# Design review of a nanobody against a Dyadobacter lipocalin-like protein

The target is a lipocalin-like domain-containing protein from Dyadobacter.

Target sequence: MLFKKTVIYILICLATGLTFACDRAAGTPQEAAEMLTASSRWKIEEIAVNDAVTFKDGKMTQQFGGVDFQRYMETVEIKKDGVFSGVFNGESTPFLLKWQITDKNITIGAAEGGSKGEWTVRPDDVRQDSFVMKTRSTAYDYPRMTTIALKFKAER

Starting nanobody, numbered sequentially along the chain rather than by an antibody scheme: EVQLVESGGGLVQTGGSLRLSCTASGSFFRLYTFGWYRQVPGTQYELVAGINSGGSTKYEDSVKGRFTISRDNAKNTLYLQMNSLKPEDTGMYYCAGHSFIFPELSWGQGTQVTVSS

Computed backbone of the complex, before any changes:
Amino acid sequence: MLFKKTVIYILICLATGLTFACDRAAGTPQEAAEMLTASSRWKIEEIAVNDAVTFKDGKMTQQFGGVDFQRYMETVEIKKDGVFSGVFNGESTPFLLKWQITDKNITIGAAEGGSKGEWTVRPDDVRQDSFVMKTRSTAYDYPRMTTIALKFKAER
Amino acid sequence: EVQLVESGGGLVQTGGSLRLSCTASGSFFRLYTFGWYRQVPGTQYELVAGINSGGSTKYEDSVKGRFTISRDNAKNTLYLQMNSLKPEDTGMYYCAGHSFIFPELSWGQGTQVTVSS
């Protein structure tokens, strides 16, 4: 009898099982930090403003509230020593922020503390190959708050 | 993070001109979007003029053709040229900026503009 059919089913199940196991969200801020620091680099995939995708596939097509998204974080690195390192589109010199674990999430902000509009990462938004970081700001529709979401994908 | 200091406010007669300056300290000035905001006493702040990192501008309808926002990235300085001033332009003027590094507005301390009739 043919082992080929059995081997094909085992390979399909293993690939499916590996795919599902690899696509699980973090359960805690500590697990989220481990997943974020395991990848060396993250590349921007999407930018959403109030849940409306305004950037995908390398193109930004909208202006908001008299303010224009000319510059965005193209790549980021989340280091085990608490450093967040980002590079803007068209730049080669990184900027540095600090990240830390809180009781409920991860925060990213100024190294000197007292950040104006820090970023947050929820464990539910951290997966093996992707994460989302979010902020709220009045800058885009002053004085109203706007939610900004940055979705990153791991570079392998 | 940017620290902002305004200057150039003062008392001027109707029809006169003022030039406001906003000097920034810190890194990454060229990556910021900036604006001039004004507060009419007893009201909320409103955006008067904005300029993005690429130099594109936007103006409140009441100041179009009279006010000009500009930036000099080499000097880390933002400007507002105000011409044909009217008494209703009276208020406290603030510069403010943001970027994806620091997504909430960082504000200056303000400079008073008073237009006498």

All structures and effects on binding described here are computed predictions, and none has been measured in a laboratory.

## The end of CDR3 and the edge of CDR2

The first mutant changes binder Pro103 to Val in CDR3 and is predicted to be neutral. Like proline, valine lies against target Gly117, Trp119 and Thr135 and makes a backbone hydrogen bond to Ser137. It adds a backbone bond with target Lys116, but CDR1 loses some packing against target Phe95 and Glu91, which may offset the gain. The starting design remains the template, the best design so far and the basis of the next mutant.

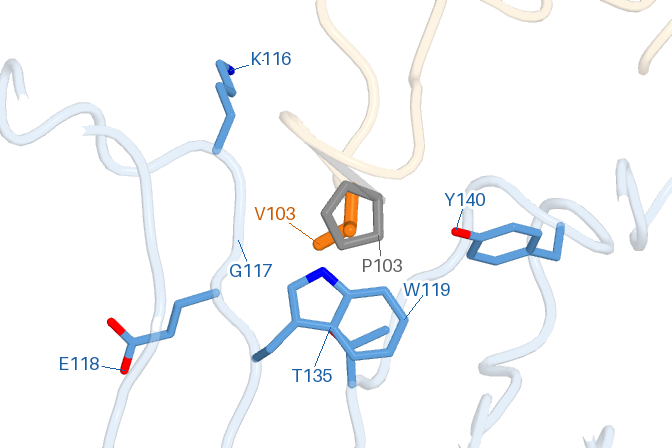
Pro103 to Val, with the old side chain gray, the new one orange, and target residues including Lys116, Trp119 and Thr135 blue. Only one of the repeated predictions is pictured each time, with dashes for its possible hydrogen bonds; the discussion ignores those that don't recur across predictions.

Changing binder Leu105 to Tyr is predicted to weaken binding greatly. Leucine touches target Ala139 and Tyr142, whereas tyrosine keeps Ala139, hydrogen bonding to its backbone, and leaves Tyr142. Next door, binder Glu104 loses its hydrogen bonds to target Thr138, suggesting that the larger ring displaces this stretch of CDR3.

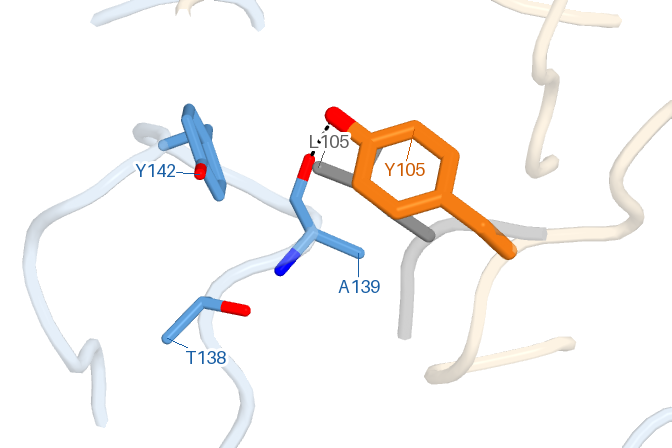
Leu105 to Tyr, with target Thr138, Ala139 and Tyr142.

In CDR2, binder Lys58 to Met leaves predicted binding about the same. Methionine keeps lysine's contact with target Gly66 and reaches Val67, a suitable nonpolar partner. CDR1 again loses packing against target Phe95 and Glu91, and the mutation is not kept.

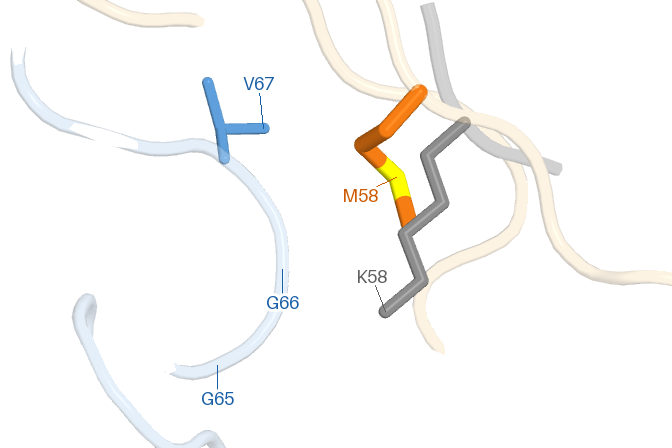
Lys58 to Met, beside target Gly65, Gly66 and Val67.

With binder Leu105 to Trp, the nanobody is a far poorer predicted binder. The mutant cannot be placed reliably on the target, so its contacts are unknown. Taken with the tyrosine result, this suggests that the space leucine occupies by target Ala139 and Tyr142 is ill suited to a bulky aromatic ring.

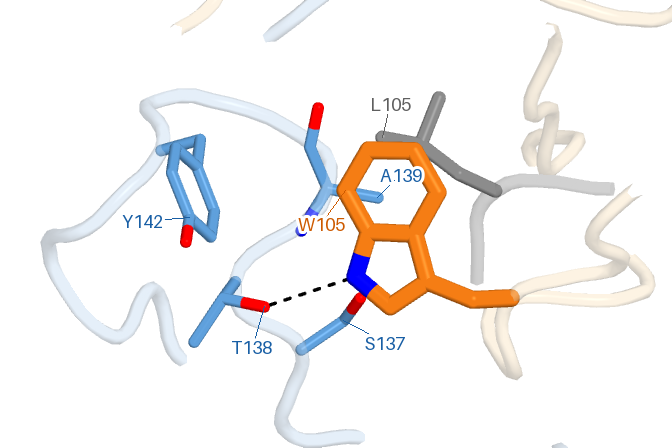
Leu105 to Trp, with target Ser137, Thr138, Ala139 and Tyr142.

Binder Ser106 to Gly is predicted to be strongly deleterious. Serine only grazes target Lys116, and the mutant has no dependable bound structure, so contacts do not explain the loss. Glycine may make the base of CDR3 too flexible.

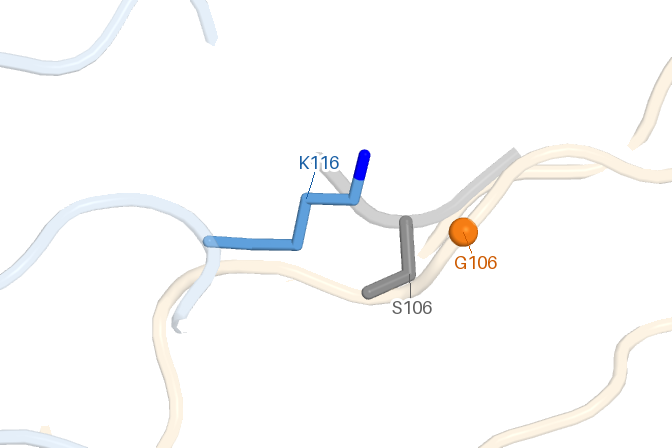
Ser106 to Gly, laid onto the template's pose near target Lys116.

## CDR1 and the middle of CDR3

Predicted binding is weaker when binder Leu31 changes to Trp. Both side chains meet target Arg71, Phe88 and Glu91, so the indole finds no new partner. Meanwhile binder Phe100 leaves target Met73, and binder Glu104 loses hydrogen bonds to the backbones of target Lys116 and Thr138. Accommodating so large a ring in CDR1 may shift CDR3.

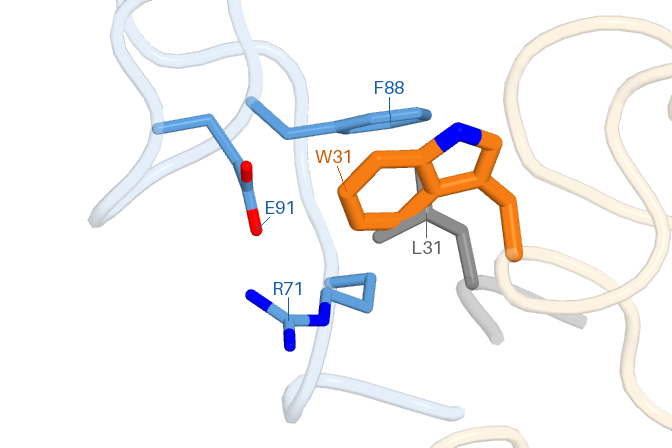
Leu31 to Trp, among target Arg71, Phe88 and Glu91.

Binder Ser99 to Thr is predicted to strengthen binding. Serine has no consistent partner, while threonine, with its extra methyl group, rests against target Phe88. Binder Phe28 also gains target Phe88 and Thr93, although binder Phe100 gives up Phe88 and its backbone bond to target Trp119. Closer nonpolar packing around the Phe88 ring probably outweighs these losses, and this mutant becomes the template.

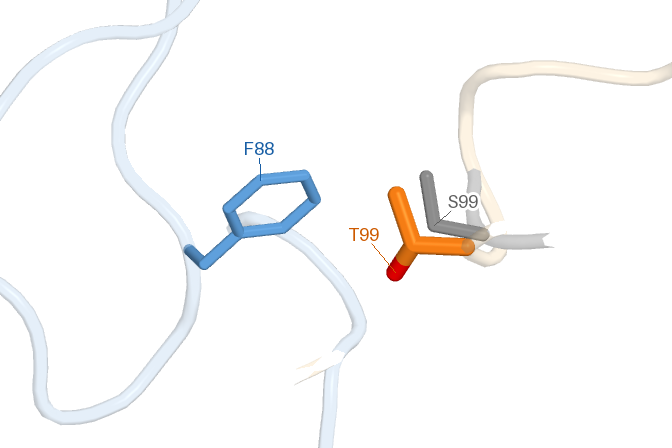
Ser99 to Thr, next to target Phe88.

On the new template, binder Glu104 to Tyr is predicted to be neutral. The ring keeps glutamate's packing against target Lys116 and Gly117 and adds Ala110, but the backbone hydrogen bond with Lys116 disappears, as does the contact of binder Pro103 with Gly117. The exchange appears even, and the template is unchanged.

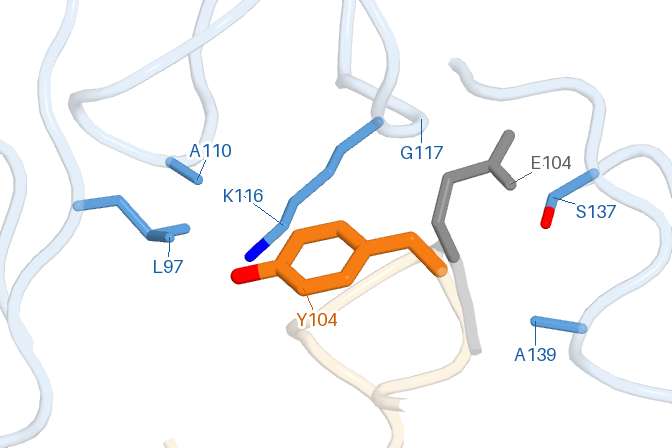
Glu104 to Tyr, with target residues including Ala110, Lys116 and Gly117.

Shortening binder Ile101 to Val gives a poorer predicted binder. Isoleucine sits in a hydrophobic patch formed by target Met73, Phe88, Phe95 and Trp119. Valine retains the backbone hydrogen bond to Trp119 but no longer packs against that residue, which suggests that the patch needs isoleucine's extra reach.

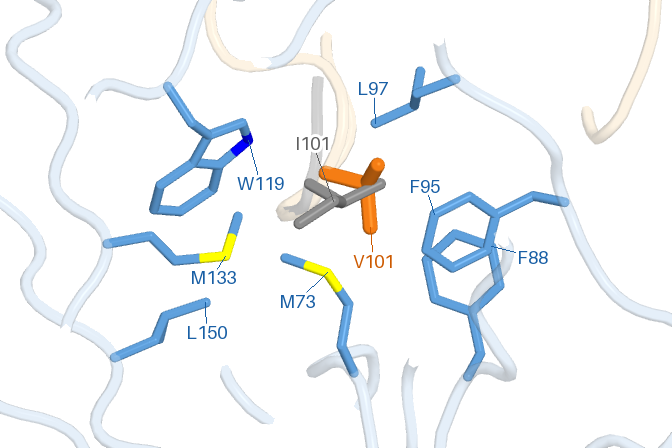
Ile101 to Val, among target residues including Met73, Phe88, Phe95 and Trp119.

Changing binder Leu31 to Thr is predicted to be beneficial, and the mutation joins Thr99 in the template. Threonine touches the same target residues as leucine: Arg71, Phe88 and Glu91. The gains lie elsewhere, between binder Arg30 and target Glu91 and between binder Phe102 and target Lys116. A smaller, polar side chain may let its charged neighbors settle closer in this template.

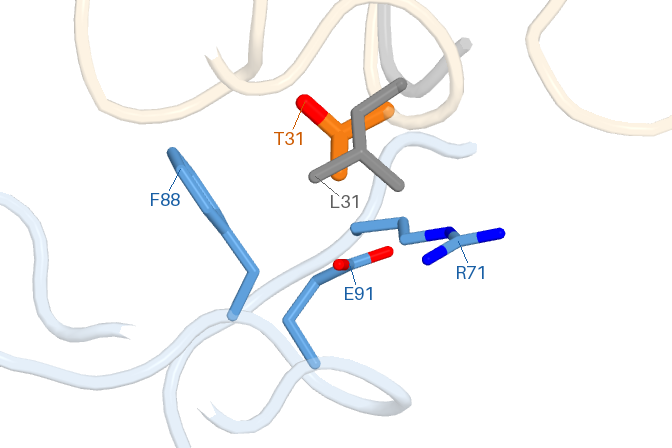
Leu31 to Thr, with target Arg71, Phe88 and Glu91.

Predicted binding hardly changes with binder Phe28 to Leu. Leucine preserves the contacts with target Thr93 and Phe95 and drops the one with Phe88. An aromatic ring therefore seems dispensable at this CDR1 position, though the template keeps phenylalanine.

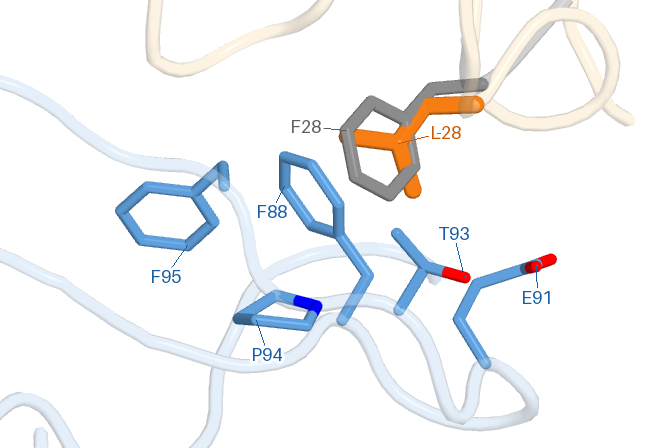
Phe28 to Leu, near target residues including Phe88, Thr93 and Phe95.

## Across the CDR loops

The next mutant combines binder Thr31 to Leu, Phe102 to Glu and Glu104 to Tyr, and predicted binding is stronger. The restored Leu31 has the same partners as threonine. Position 102 exchanges target Leu97 and Lys116 for Phe95. Tyr104 gives up glutamate's hydrogen bonds to target Ser115, Lys116 and Gly117 and spreads over Gly109, Ala110, Lys116 and Gly117, where small residues leave room for a flat ring.

Elsewhere, binder Lys58 forms a salt bridge with target Asp141, binder Thr99 reaches target Phe95, and binder Ile101 reaches target Leu97. Tyr104 alone was neutral and Leu31 earlier ranked below threonine, so the mutations may depend on one another. Glu102 is never tested alone, and none can take sole credit. All three pass into the template.

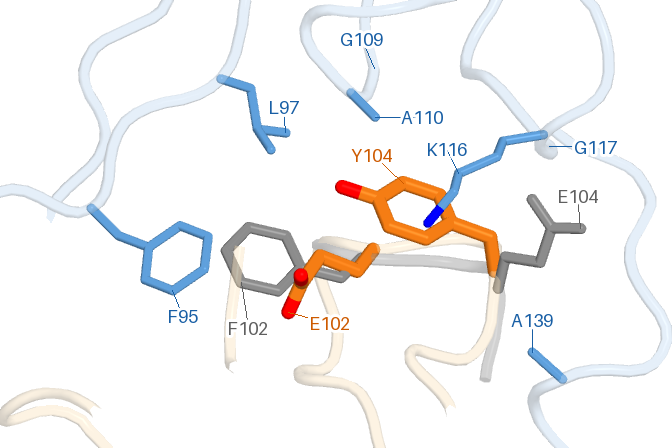
Glu104 to Tyr and Phe102 to Glu, with target residues including Phe95, Leu97, Ala110 and Lys116.

Together, binder Phe28 to Lys, Gly54 to Leu and His98 to Pro are predicted to weaken binding severely, leaving no trustworthy model of the complex. In the template, Phe28 meets target Thr93 and Phe95, Gly54 skims target Gln70, and His98 lies against target Ala139 and Tyr140, hydrogen bonding to the Ala139 backbone. Proline cannot donate that bond and may distort CDR3, but either of the other mutations could contribute.

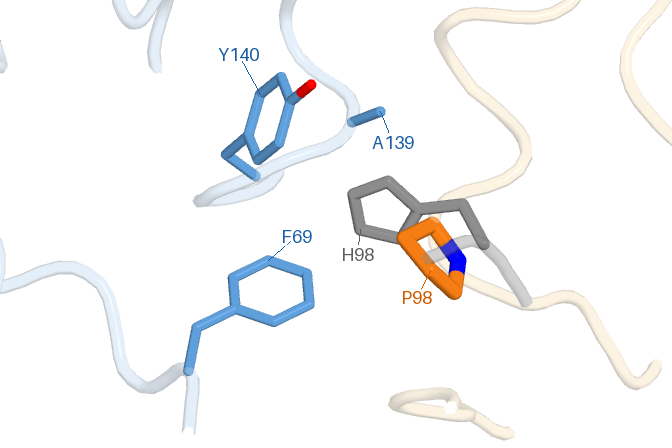
His98 to Pro, laid onto the template's pose beside target Phe69, Ala139 and Tyr140.

Combining binder Phe100 to Val, Ile101 to Val and Leu105 to Asp makes a much poorer predicted binder. Phe100 fills a pocket lined by target Ile47, Phe69, Tyr72, Tyr140, Ile148 and Leu150, whereas Val100 keeps only the backbone bond to Tyr140. Val101 loses packing with target Leu97 and Trp119, and Asp105 still touches target Ala139, now putting a charge against its methyl group. The emptied pocket is a plausible cause, although Val101 was already deleterious alone and the effects cannot be separated.

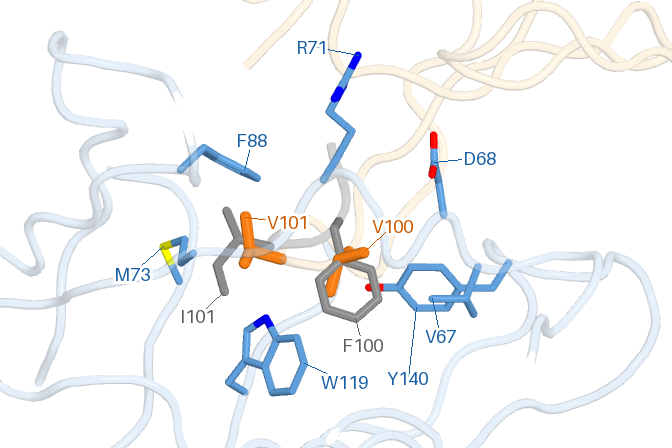
Phe100 to Val and Ile101 to Val, with target residues including Met73, Phe88, Trp119 and Tyr140.

Predicted binding is far weaker for the mutant carrying binder Leu31 to Val, Ser56 to Arg and His98 to Trp. Val31 keeps leucine's partners, and position 56 trades a glancing contact with target Asp68 for one with Gln63. Trp98 retains histidine's interactions and adds target Val67. Binder Arg30 moves close to the likewise positive target Arg71, which may be costly, but the contacts do not clearly account for so large a drop.

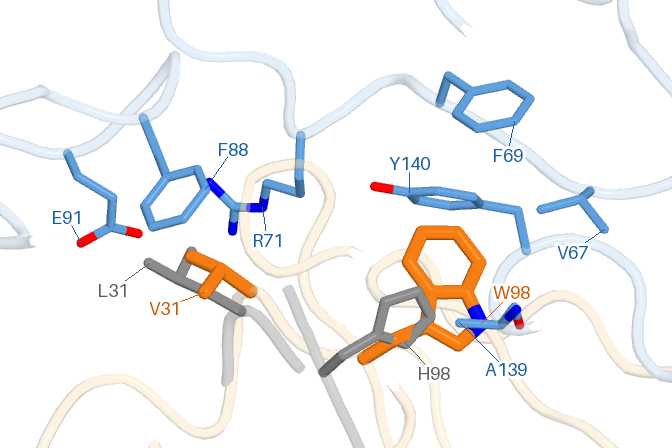
His98 to Trp and Leu31 to Val, with target residues including Val67, Arg71, Phe88 and Tyr140.

Binder Pro103 to Ile is predicted to be deleterious. Isoleucine keeps proline's contacts with target Glu118, Trp119, Thr135, Ser137 and Tyr140 and adds Gly117. However, binder Tyr104 leaves target Ala110, and binder Arg30 again approaches target Arg71. Since valine was tolerated in the starting design, the cost may reflect extra bulk or the changed neighbors more than the loss of proline's rigidity.

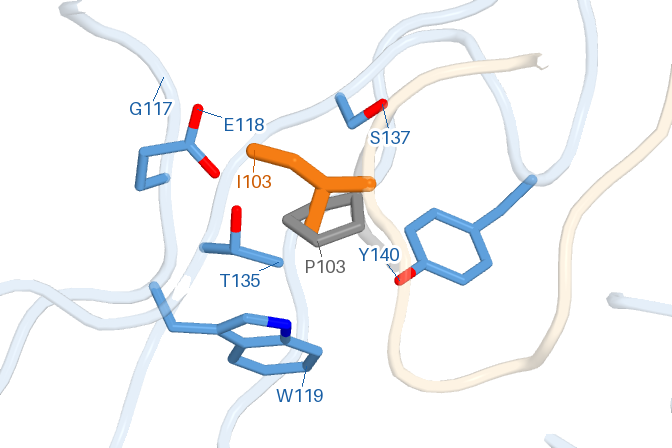
Pro103 to Ile, among target residues including Gly117, Trp119, Thr135 and Tyr140.

A mutant with binder Tyr32 to Glu, Ser56 to Glu and Phe100 to Tyr is a far poorer predicted binder, and its position on the target is uncertain. In the template, Tyr32 and Ser56 only brush target Phe95 and Asp68, respectively. Tyr100 would bring a hydroxyl into a largely hydrophobic pocket, Glu56 could repel target Asp68, and Glu32 puts a charge near target Phe95. None of these possible causes is isolated.

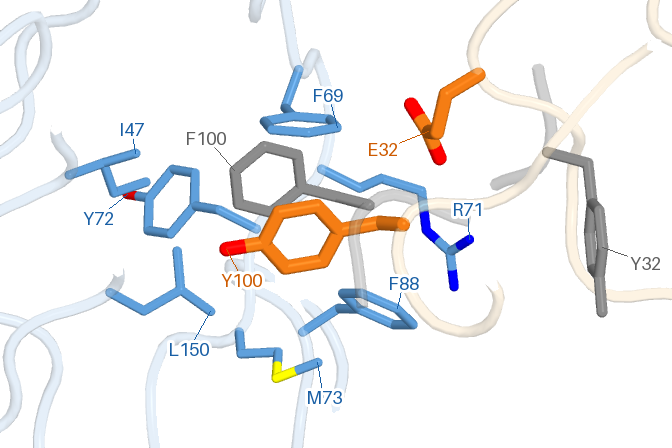
Phe100 to Tyr and Tyr32 to Glu, with target residues including Ile47, Phe69, Tyr72 and Leu150.

Changing binder Leu31 to Phe has little effect on predicted binding, so the template stays. The ring meets target Arg71, Phe88 and Glu91 as leucine does. Target Phe88 gains binder Phe28 while losing binder Ile101, and binder Ser53 adds a backbone hydrogen bond to target Asp68. These shifts seem to cancel.

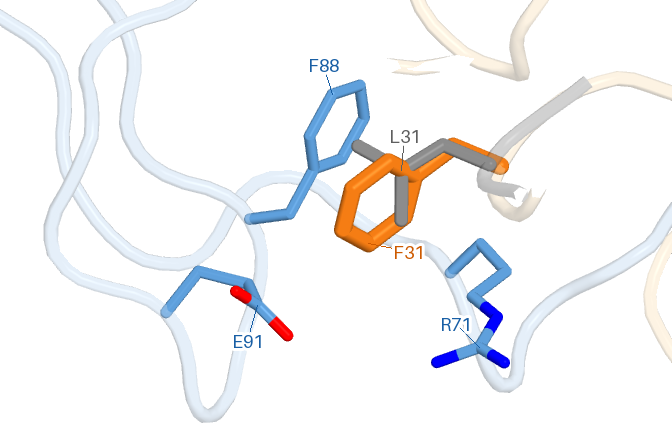
Leu31 to Phe, beside target Arg71, Phe88 and Glu91.

## The interface as a whole

The best design carries Ser99 to Thr, Phe102 to Glu and Glu104 to Tyr, with position 31 back at leucine. Its predicted binding is far stronger than that of the starting design, and its interface is modelled with confidence.

Final sequence: EVQLVESGGGLVQTGGSLRLSCTASGSFFRLYTFGWYRQVPGTQYELVAGINSGGSTKYEDSVKGRFTISRDNAKNTLYLQMNSLKPEDTGMYYCAGHTFIEPYLSWGQGTQVTVSS

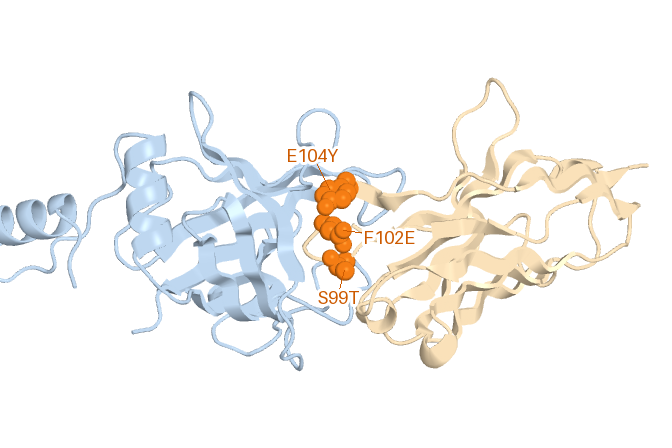
The whole final complex, with the target pale blue, the binder pale orange and the side chains that differ from the start as orange spheres.

The predictions favor a binder whose CDR3 fits closely into the target's hydrophobic surface. They keep phenylalanine at position 100, in the pocket around target Ile47, Phe69 and Leu150, although it was only varied alongside other mutations. They prefer isoleucine to valine at 101, against target Trp119, and threonine to serine at 99, against target Phe88. Binder Glu102 and Tyr104 are best kept with Leu31, the combination in which they are favored.

Around this core, the predictions support a compact residue such as proline at binder position 103, leucine at 105 and serine at 106. Binder His98 is worth retaining by target Ala139, though that evidence also comes only from combinations. At the rim, binder Arg30 and Lys58 form modelled salt bridges with target Glu91 and Asp141, respectively. CDR1 is more tolerant, accepting phenylalanine or leucine at 28, and leucine, threonine or phenylalanine at 31.

The predictions disfavor large aromatic rings at binder position 105, glycine at 106, tryptophan at 31 and isoleucine at 103. More tentatively, they argue against a smaller or more polar residue at 100 and against changes that bring binder Arg30 toward target Arg71.